Mutating a minibinder against a YqcC-like protein

The target is a YqcC-like domain-containing protein from Alteromonas halophila.

Target sequence: MAGAGNTVSQQVQQLLAQLEAELKKQGEWATISPHPSQLASQAPFAVDTLTFCEWLQFIFLPKLSALVEQGQPLPPMAIAPAAEVYLPQQLEQGAEEVIAVLVKLDAMANNA

Starting binder, 77 residues: SNELKAYRLLVTTKLKGVELKQVAVVEAYSVDEAKEKIKEIWREAFLKQGYKDFSIEAELLEEKPAEEYEEWVKYEI

Predicted structure:
């Protein structure tokens, strides 16, 4: 189990696992992938084709995981504020737990 | 430059009292065109969602030859 002293890569992977677990807990982990055209949206957070939870599952998680696996630095990002805007519209409860993970991910990206 | 390139931009949006940040990758013939292109796409998207009070700024992070766009878009968040 990872803790203090783990690499940035390992810490990010743990946070991504927590994000996946929280989405599953809230019933927001889809088993069927959106159409590729929805995933190719150039709109912010794919807001025109995906819910925010779908964006997290099918865009954010895979791309961030790939960056980490390739040893690439995390981009500057502020995803937690976006979640504050969009998640209350989608989740009746549990948004706070998702946002807390995203705050930590933002911190990892912006303090690296 | 009149050569098509791929541009990685840090896009900062102020929306509903918060500041959002995402990386976007676009193809364009100049950095100024790239910035305007992403701002217009995002402005249109926010307007369609009913938002009226927002601002969008784009900062260049990196540019590469256009043929690298497909690989690079994998890291767009």
């Amino acid at each position: 189990m990872a803790g203090a002293g783990n690499t940035v890569s390992q810490q990010v992977q743990q946070l991504l696992a927590q994000l996946e677990a929280e989405l599953k807990k809230q019933g927001e982990w889809a088993t069927i992938s959106p159409h590729p055209s929805q995933l190719a949206s150039q709109a912010p957070f794919a807001v025109d084709t995906l819910t925010f939870c779908e964006w997290l599952q099918f865009i954010f998680l895979p791309k961030l995981s790939a960056l980490v696996e390739q040893g690439q630095p995390l981009p500057p990002m502020a995803i937690a504020p976006a979640a504050e805007v969009y998640l209350p519209q989608q989740l009746e409860q549990g948004a706070e737990e998702v946002i807390a993970v995203l705050v930590k991910l933002d911190a990892m990206a912006n303090n690296a | 430059s009149n050569e098509l390139k791929a541009y990685r931009l840090l896009v900062t949006t102020k929306l509903k009292g918060v500041e959002l940040k995402q990386v976007a990758v676009v193809e364009a013939y100049s950095v100024d065109e790239a910035k305007e292109k992403i701002k217009e796409i995002w402005r249109e998207a926010f307007l369609k969602q009913g938002y009226k009070d927002f601002s969008i700024e784009a900062e260049l992070l990196e540019e590469k030859p256009a043929e690298e766009y497909e690989e690079w878009v994998k890291y767009e968040i």

All structures and binding effects described here are predicted by computation, and none has been measured.

1. The starting binder is the first parent, the best design so far. Its L20 rests against target F45, P81 and A82, its F46 against target P44, and its K74 grazes target K63. True or false: with L20V, F46R and K74R, the binder's predicted binding falls below the parent's. Prediction: true, by a wide margin. No reliable complex emerges. Shortening the leucine or placing a charge beside the proline could each spoil a nonpolar contact.

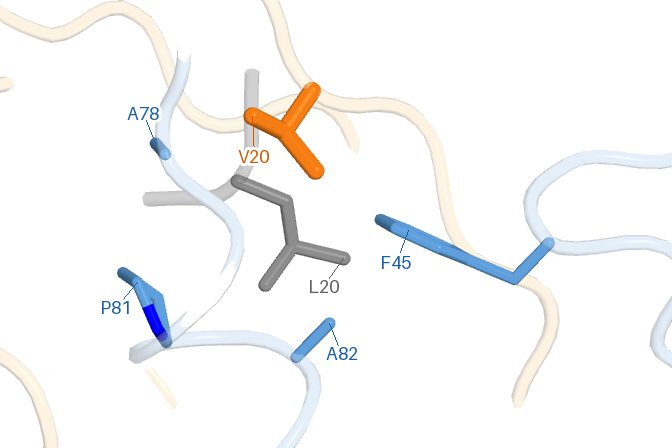
L20V near target F45, P81 and A82, with the old side chain gray, the new one orange and target residues blue. In every panel, a dashed line is a polar contact in that particular model; the text goes by what most predictions agree on, which may be fewer bonds.

2. Binder K16 brushes target V85, F46 meets target P44, and K21 lies along target M77 and A78, sharing a backbone hydrogen bond with A78. True or false: the K16L, K21L, F46M mutant would outperform the parent in predicted binding. Prediction: false, it would do far worse. Its placement on the target is uncertain. Both mutants so far remove the ring at 46, which makes that loss a suspect.

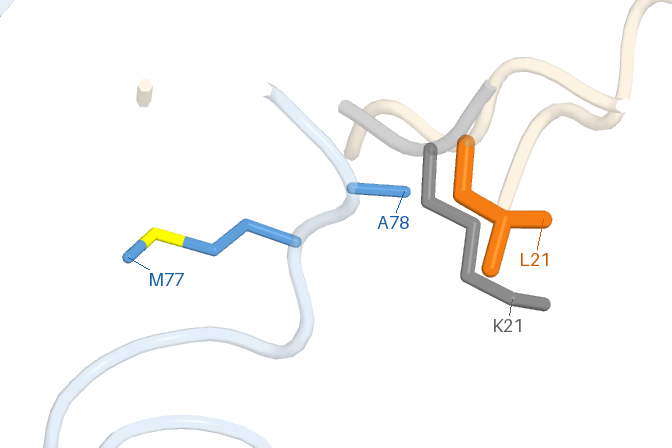
K21L beside target M77 and A78.

3. Binder L20 touches target F45, P81 and A82. W42 covers target P44 and hydrogen-bonds to the target Q42 backbone, while Y75 contacts target L67 and Q70, hydrogen-bonding to the latter. Would L20M, W42Y and Y75R be a step backward? Prediction: no, a large step forward, and this mutant becomes the parent. M20 keeps target F45 and A82 and trades P81 for V85, Y42 stays on P44, and R75 finds no lasting partner. Flexible methionine may fit the nonpolar patch better, though no mutation is isolated.

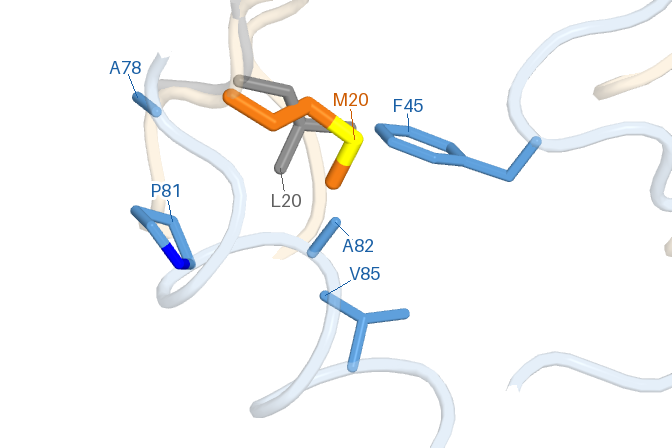
L20M among target F45, P81, A82 and V85.

4. Binder L15 skims target V85, I41 leans on target Q42, and A45 sits against target P44. Do L15V, I41Y and A45S leave predicted affinity intact? Prediction: no, it drops sharply. The model finds no dependable binding arrangement. A bulky tyrosine may crowd this target loop, or serine's hydroxyl may suit the proline poorly.

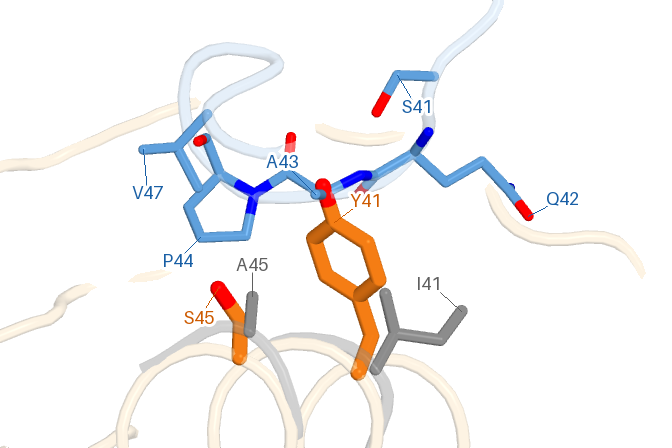
A45S and I41Y, overlaid on the parent's pose near target Q42, A43 and P44.

5. Binder V23 lightly touches target P75 and P76. Q49 contacts target V47 and Y86, hydrogen-bonding to Y86, and the E76 backbone bonds to target K63. True or false: with V23Q, Q49W and E76D, modelled binding no longer matches the parent's. Prediction: true, the mutant binds less well. Q23 settles against target P75, D76 keeps the backbone bond, and W49 holds V47 but loses Y86. The large tryptophan may fit awkwardly here.

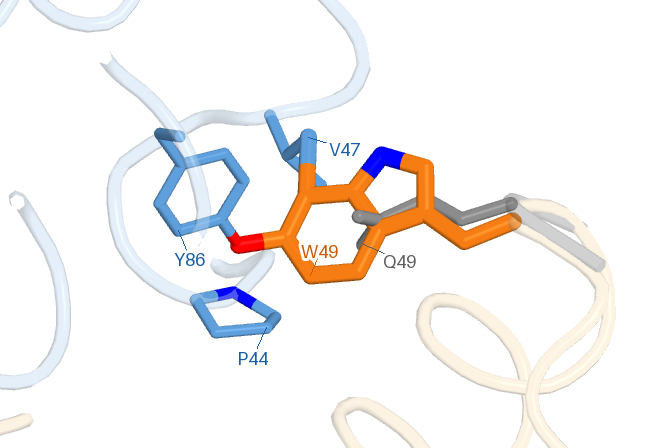
Q49W with target P44, V47 and Y86.

6. Binder M20 meets target F45, A82 and V85, Y42 covers target P44, and R75 has no lasting contact. True or false: the M20F, Y42W, R75N mutant would beat the parent in computed binding. Prediction: false, the two would roughly tie, so the parent stays. F20 touches target F45, P81 and A82, while N75 grazes K63 and L67. W42 keeps target P44, adds A43 and restores the Q42 backbone bond. Position 20 seems to accept another large hydrophobe, and 42 either aromatic residue.

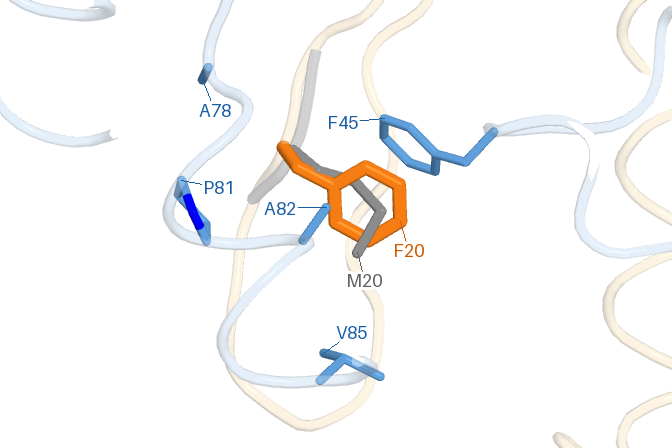
M20F among target F45, P81, A82 and V85.

7. The binder's V25 backbone bonds to target Q42, which I38 also brushes, and Q49 contacts target V47 and hydrogen-bonds to Y86. Would V25N, I38L and Q49L set the binder back? Prediction: no, it more or less stands still. N25 keeps the backbone bond, L38 loses touch, and L49 retains only target V47, while binder K16 gains target V85. The Y86 bond appears dispensable, so its loss alone probably does not explain mutant 5.

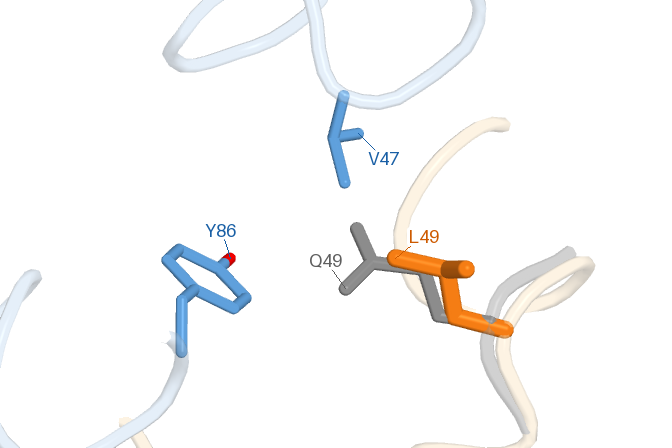
Q49L near target V47 and Y86.

8. Binder I77 nestles among target F60, K63, L64 and P75, V25 bonds through its backbone to target Q42, and E68 has no regular partner. Does predicted affinity survive V25A, E68D and I77V? Prediction: yes, it is essentially intact. A25 keeps the bond, which needs no particular side chain, and D68 stays out of contact. V77 only grazes target K63, and the contacts do not explain why losing that packing costs so little.

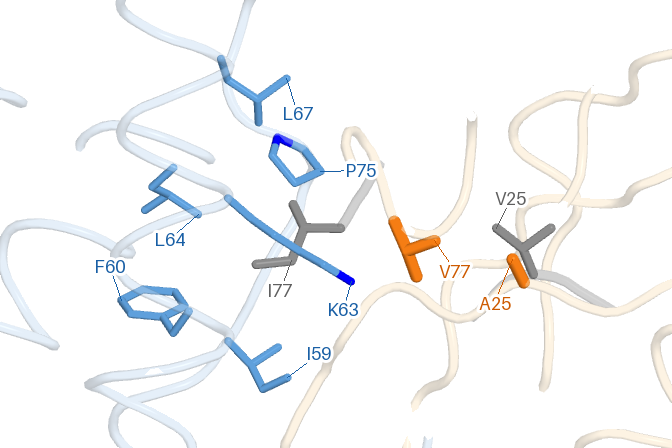
I77V and V25A, with target F60, K63, L64 and P75 drawn.

9. Binder R8 skims target P75, Y42 covers target P44, and the E76 backbone bonds to target K63. True or false: with R8V, Y42L and E76Y, expected binding falls short of the parent's. Prediction: true, it is weaker. V8 loses contact, while L42 and Y76 keep theirs, but the binder shifts. Its L10, M20 and K21 leave target P76, F45 and M77 respectively, as its V11 reaches target P44 and its L15 reaches target V85 and Y86. The ring at 42 may have helped hold the earlier position.

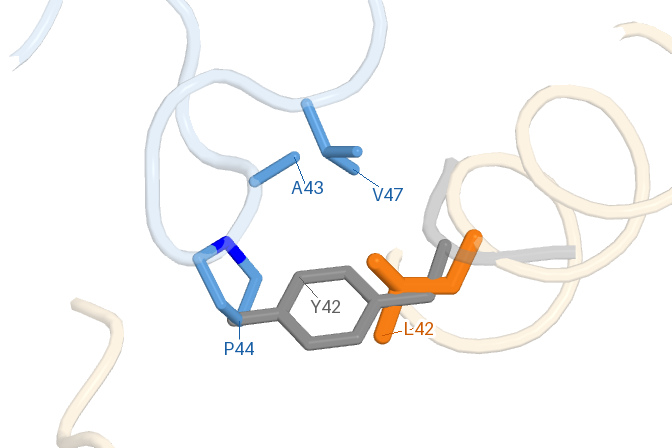
Y42L near target A43, P44 and V47, with the parent overlaid on the new pose.

10. Binder Q22 lies against target P44 and F45 and hydrogen-bonds to the F45 backbone. Y51 bonds to target Q89, and I77 sits among target F60, K63, L64 and P75. True or false: the Q22R, Y51F, I77M mutant would surpass the parent in modelled binding. Prediction: false, it would fall far behind. No convincing complex forms. Arginine may be too long to replace glutamine's bond, and phenylalanine lacks tyrosine's bonding hydroxyl.

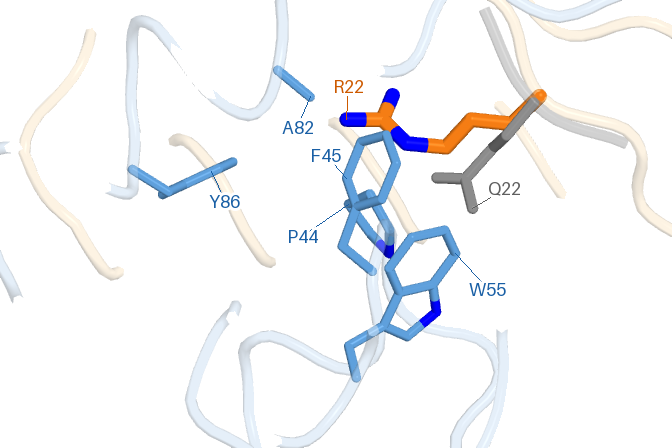
Q22R, overlaid on the parent's pose near target P44, F45 and W55.

11. Binder E40 has no steady partner, Q49 contacts target V47 and Y86, and the E76 backbone bonds to target K63. Would E40N, Q49A and E76S be a step backward? Prediction: no, binding stays about level. N40 remains out of contact, A49 just brushes target V47, and S76 keeps the bond. Binder K16, V23 and A45 gain target V85, P76 and A43 respectively, while V25 loses its bond to target Q42. Again, position 49 seems to need no glutamine.

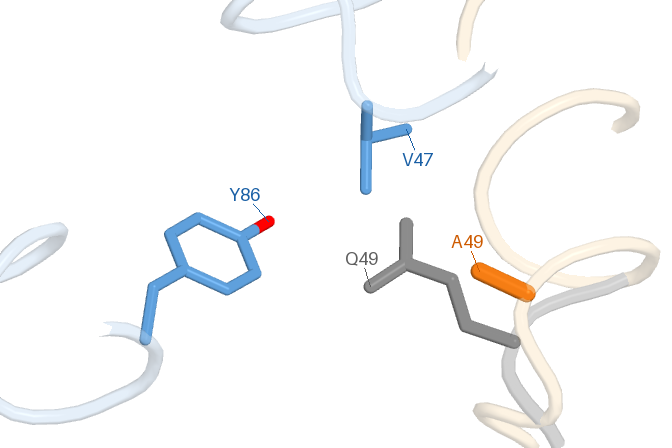
Q49A near target V47 and Y86.

12. Binder K21 runs along target M77 and A78, Q22 contacts target P44 and bonds to the F45 backbone, and Y42 also covers P44. Do K21V, Q22I and Y42V preserve computed affinity? Prediction: no, it falls steeply. The binder finds no trustworthy position. Isoleucine cannot make glutamine's side-chain hydrogen bond, and valine offers the proline much less surface than a ring, so either could contribute.

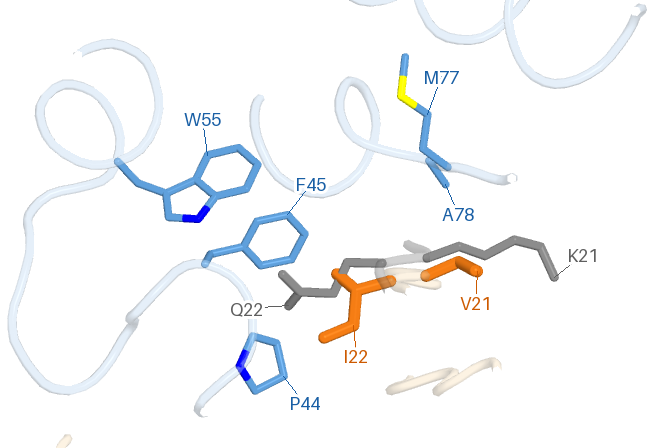
Q22I and K21V beside target P44, F45, M77 and A78.

13. Binder M20 meets target F45, A82 and V85, I38 brushes target Q42, and I77 lies against target F60, K63, L64 and P75. True or false: with M20Q, I38A and I77M, predicted binding no longer equals the parent's. Prediction: true, it is much weaker. The complex cannot be modelled with confidence. A polar amide probably suits the greasy patch at 20 poorly, although I77M, shared with mutant 10, is also suspect.

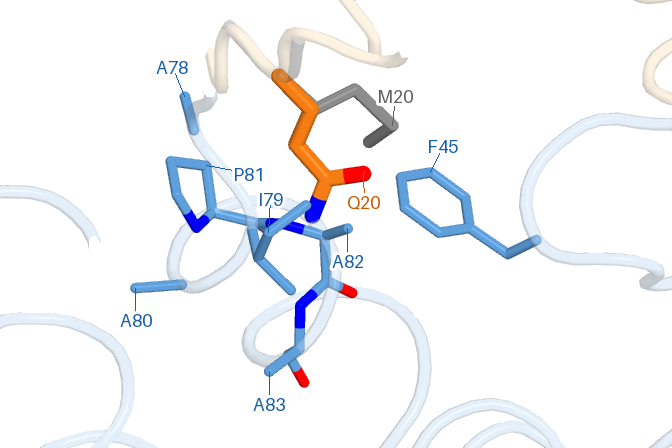
M20Q, overlaid on the parent's pose near target F45, P81 and A82.

14. Binder F46 rests on target P44, V73 grazes target K63, and the E76 backbone bonds to that same lysine. True or false: the F46Y, V73K, E76S mutant would outperform the parent in expected binding. Prediction: true, it would, and it becomes the parent. Y46 stays on target P44, and both K73 and S76 make backbone bonds to K63. Binder K16, A45 and Y51 gain target V85, A43 and Y86 respectively, while binder V25 releases target Q42 and Q49 releases Y86. E76S also appeared in a tie, so the retained, more polar ring or the added backbone bond may matter more.

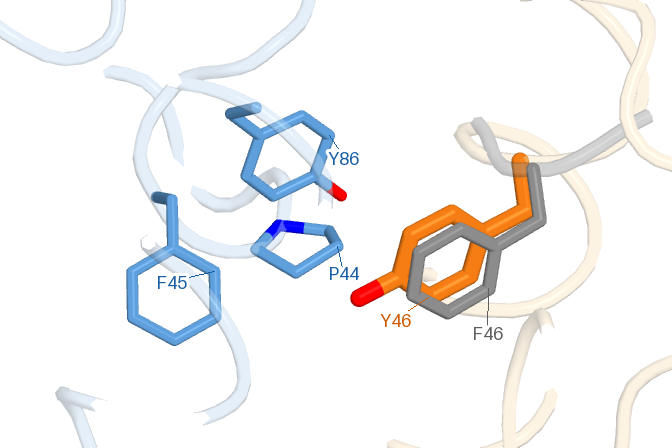
F46Y with target P44, F45 and Y86.

15. Binder V26 skims target Q42, while A58 and E67 have no lasting target contacts. Would V26I, A58V and E67D move the binder backward? Prediction: no, it is more like standing still. I26 still skims target Q42 and the other two remain out of contact, though binder M20 loses target V85. These conservative changes probably lie too far from the main contacts to matter.

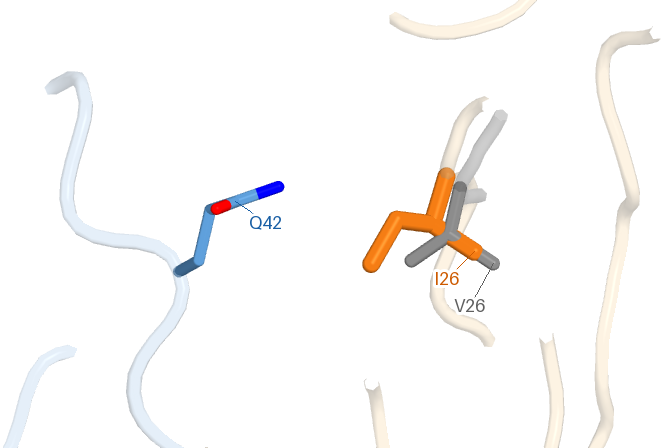
V26I beside target Q42.

16. Binder K74 brushes target K63, R75 leans on target L67, and I77 sits among target F60, K63, L64 and P75. Do K74Y, R75K and I77L leave modelled affinity intact? Prediction: yes, it is about the same, and the parent stays. Y74 still brushes target K63, K75 only grazes Q70, and L77 keeps all of isoleucine's partners, probably because it is equally large and nonpolar.

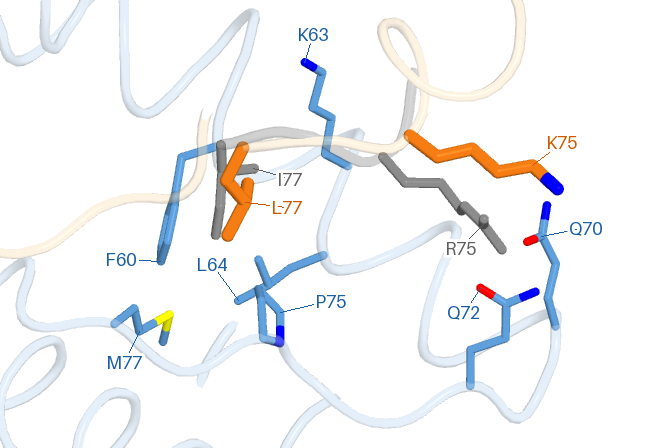
I77L and R75K with target F60, K63, L64, Q70 and P75.

The best design is mutant 14, which carries L20M, W42Y, F46Y, V73K, Y75R and E76S. It is predicted to bind far better than the starting binder, with a confidently modelled interface.

Final sequence: SNELKAYRLLVTTKLKGVEMKQVAVVEAYSVDEAKEKIKEIYREAYLKQGYKDFSIEAELLEEKPAEEYEEWKKRSI

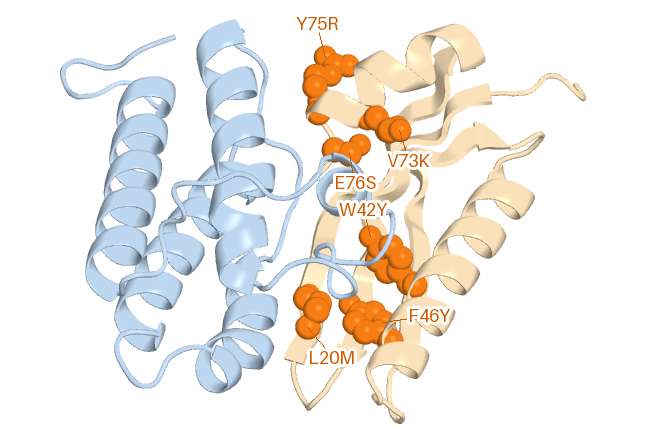
The final complex, with the target pale blue, the binder pale orange and the mutated side chains as orange spheres.

Because the mutations came in threes, what this target wants at each position is an inference. The predictions favor a large hydrophobe, methionine or phenylalanine, at binder position 20, against target F45 and A82. Around target P44 they favor aromatic rings at binder 42 and 46, with I41 and the small A45 retained. They also favor keeping binder K21, whose backbone pairs with target A78, and Q22, which bonds to the target F45 backbone.

Near target K63, the favored binder makes backbone bonds from positions 73 and 76 and ends in a branched hydrophobe at 77, where isoleucine, leucine and valine all serve. Binder positions 25, 49 and 75 accept several side chains. The predictions argue against valine or glutamine at binder 20, nonaromatic residues at 42 or 46, replacing K21 or Q22, tryptophan at 49 and methionine at 77, each of which appears only in mutants expected to bind less well.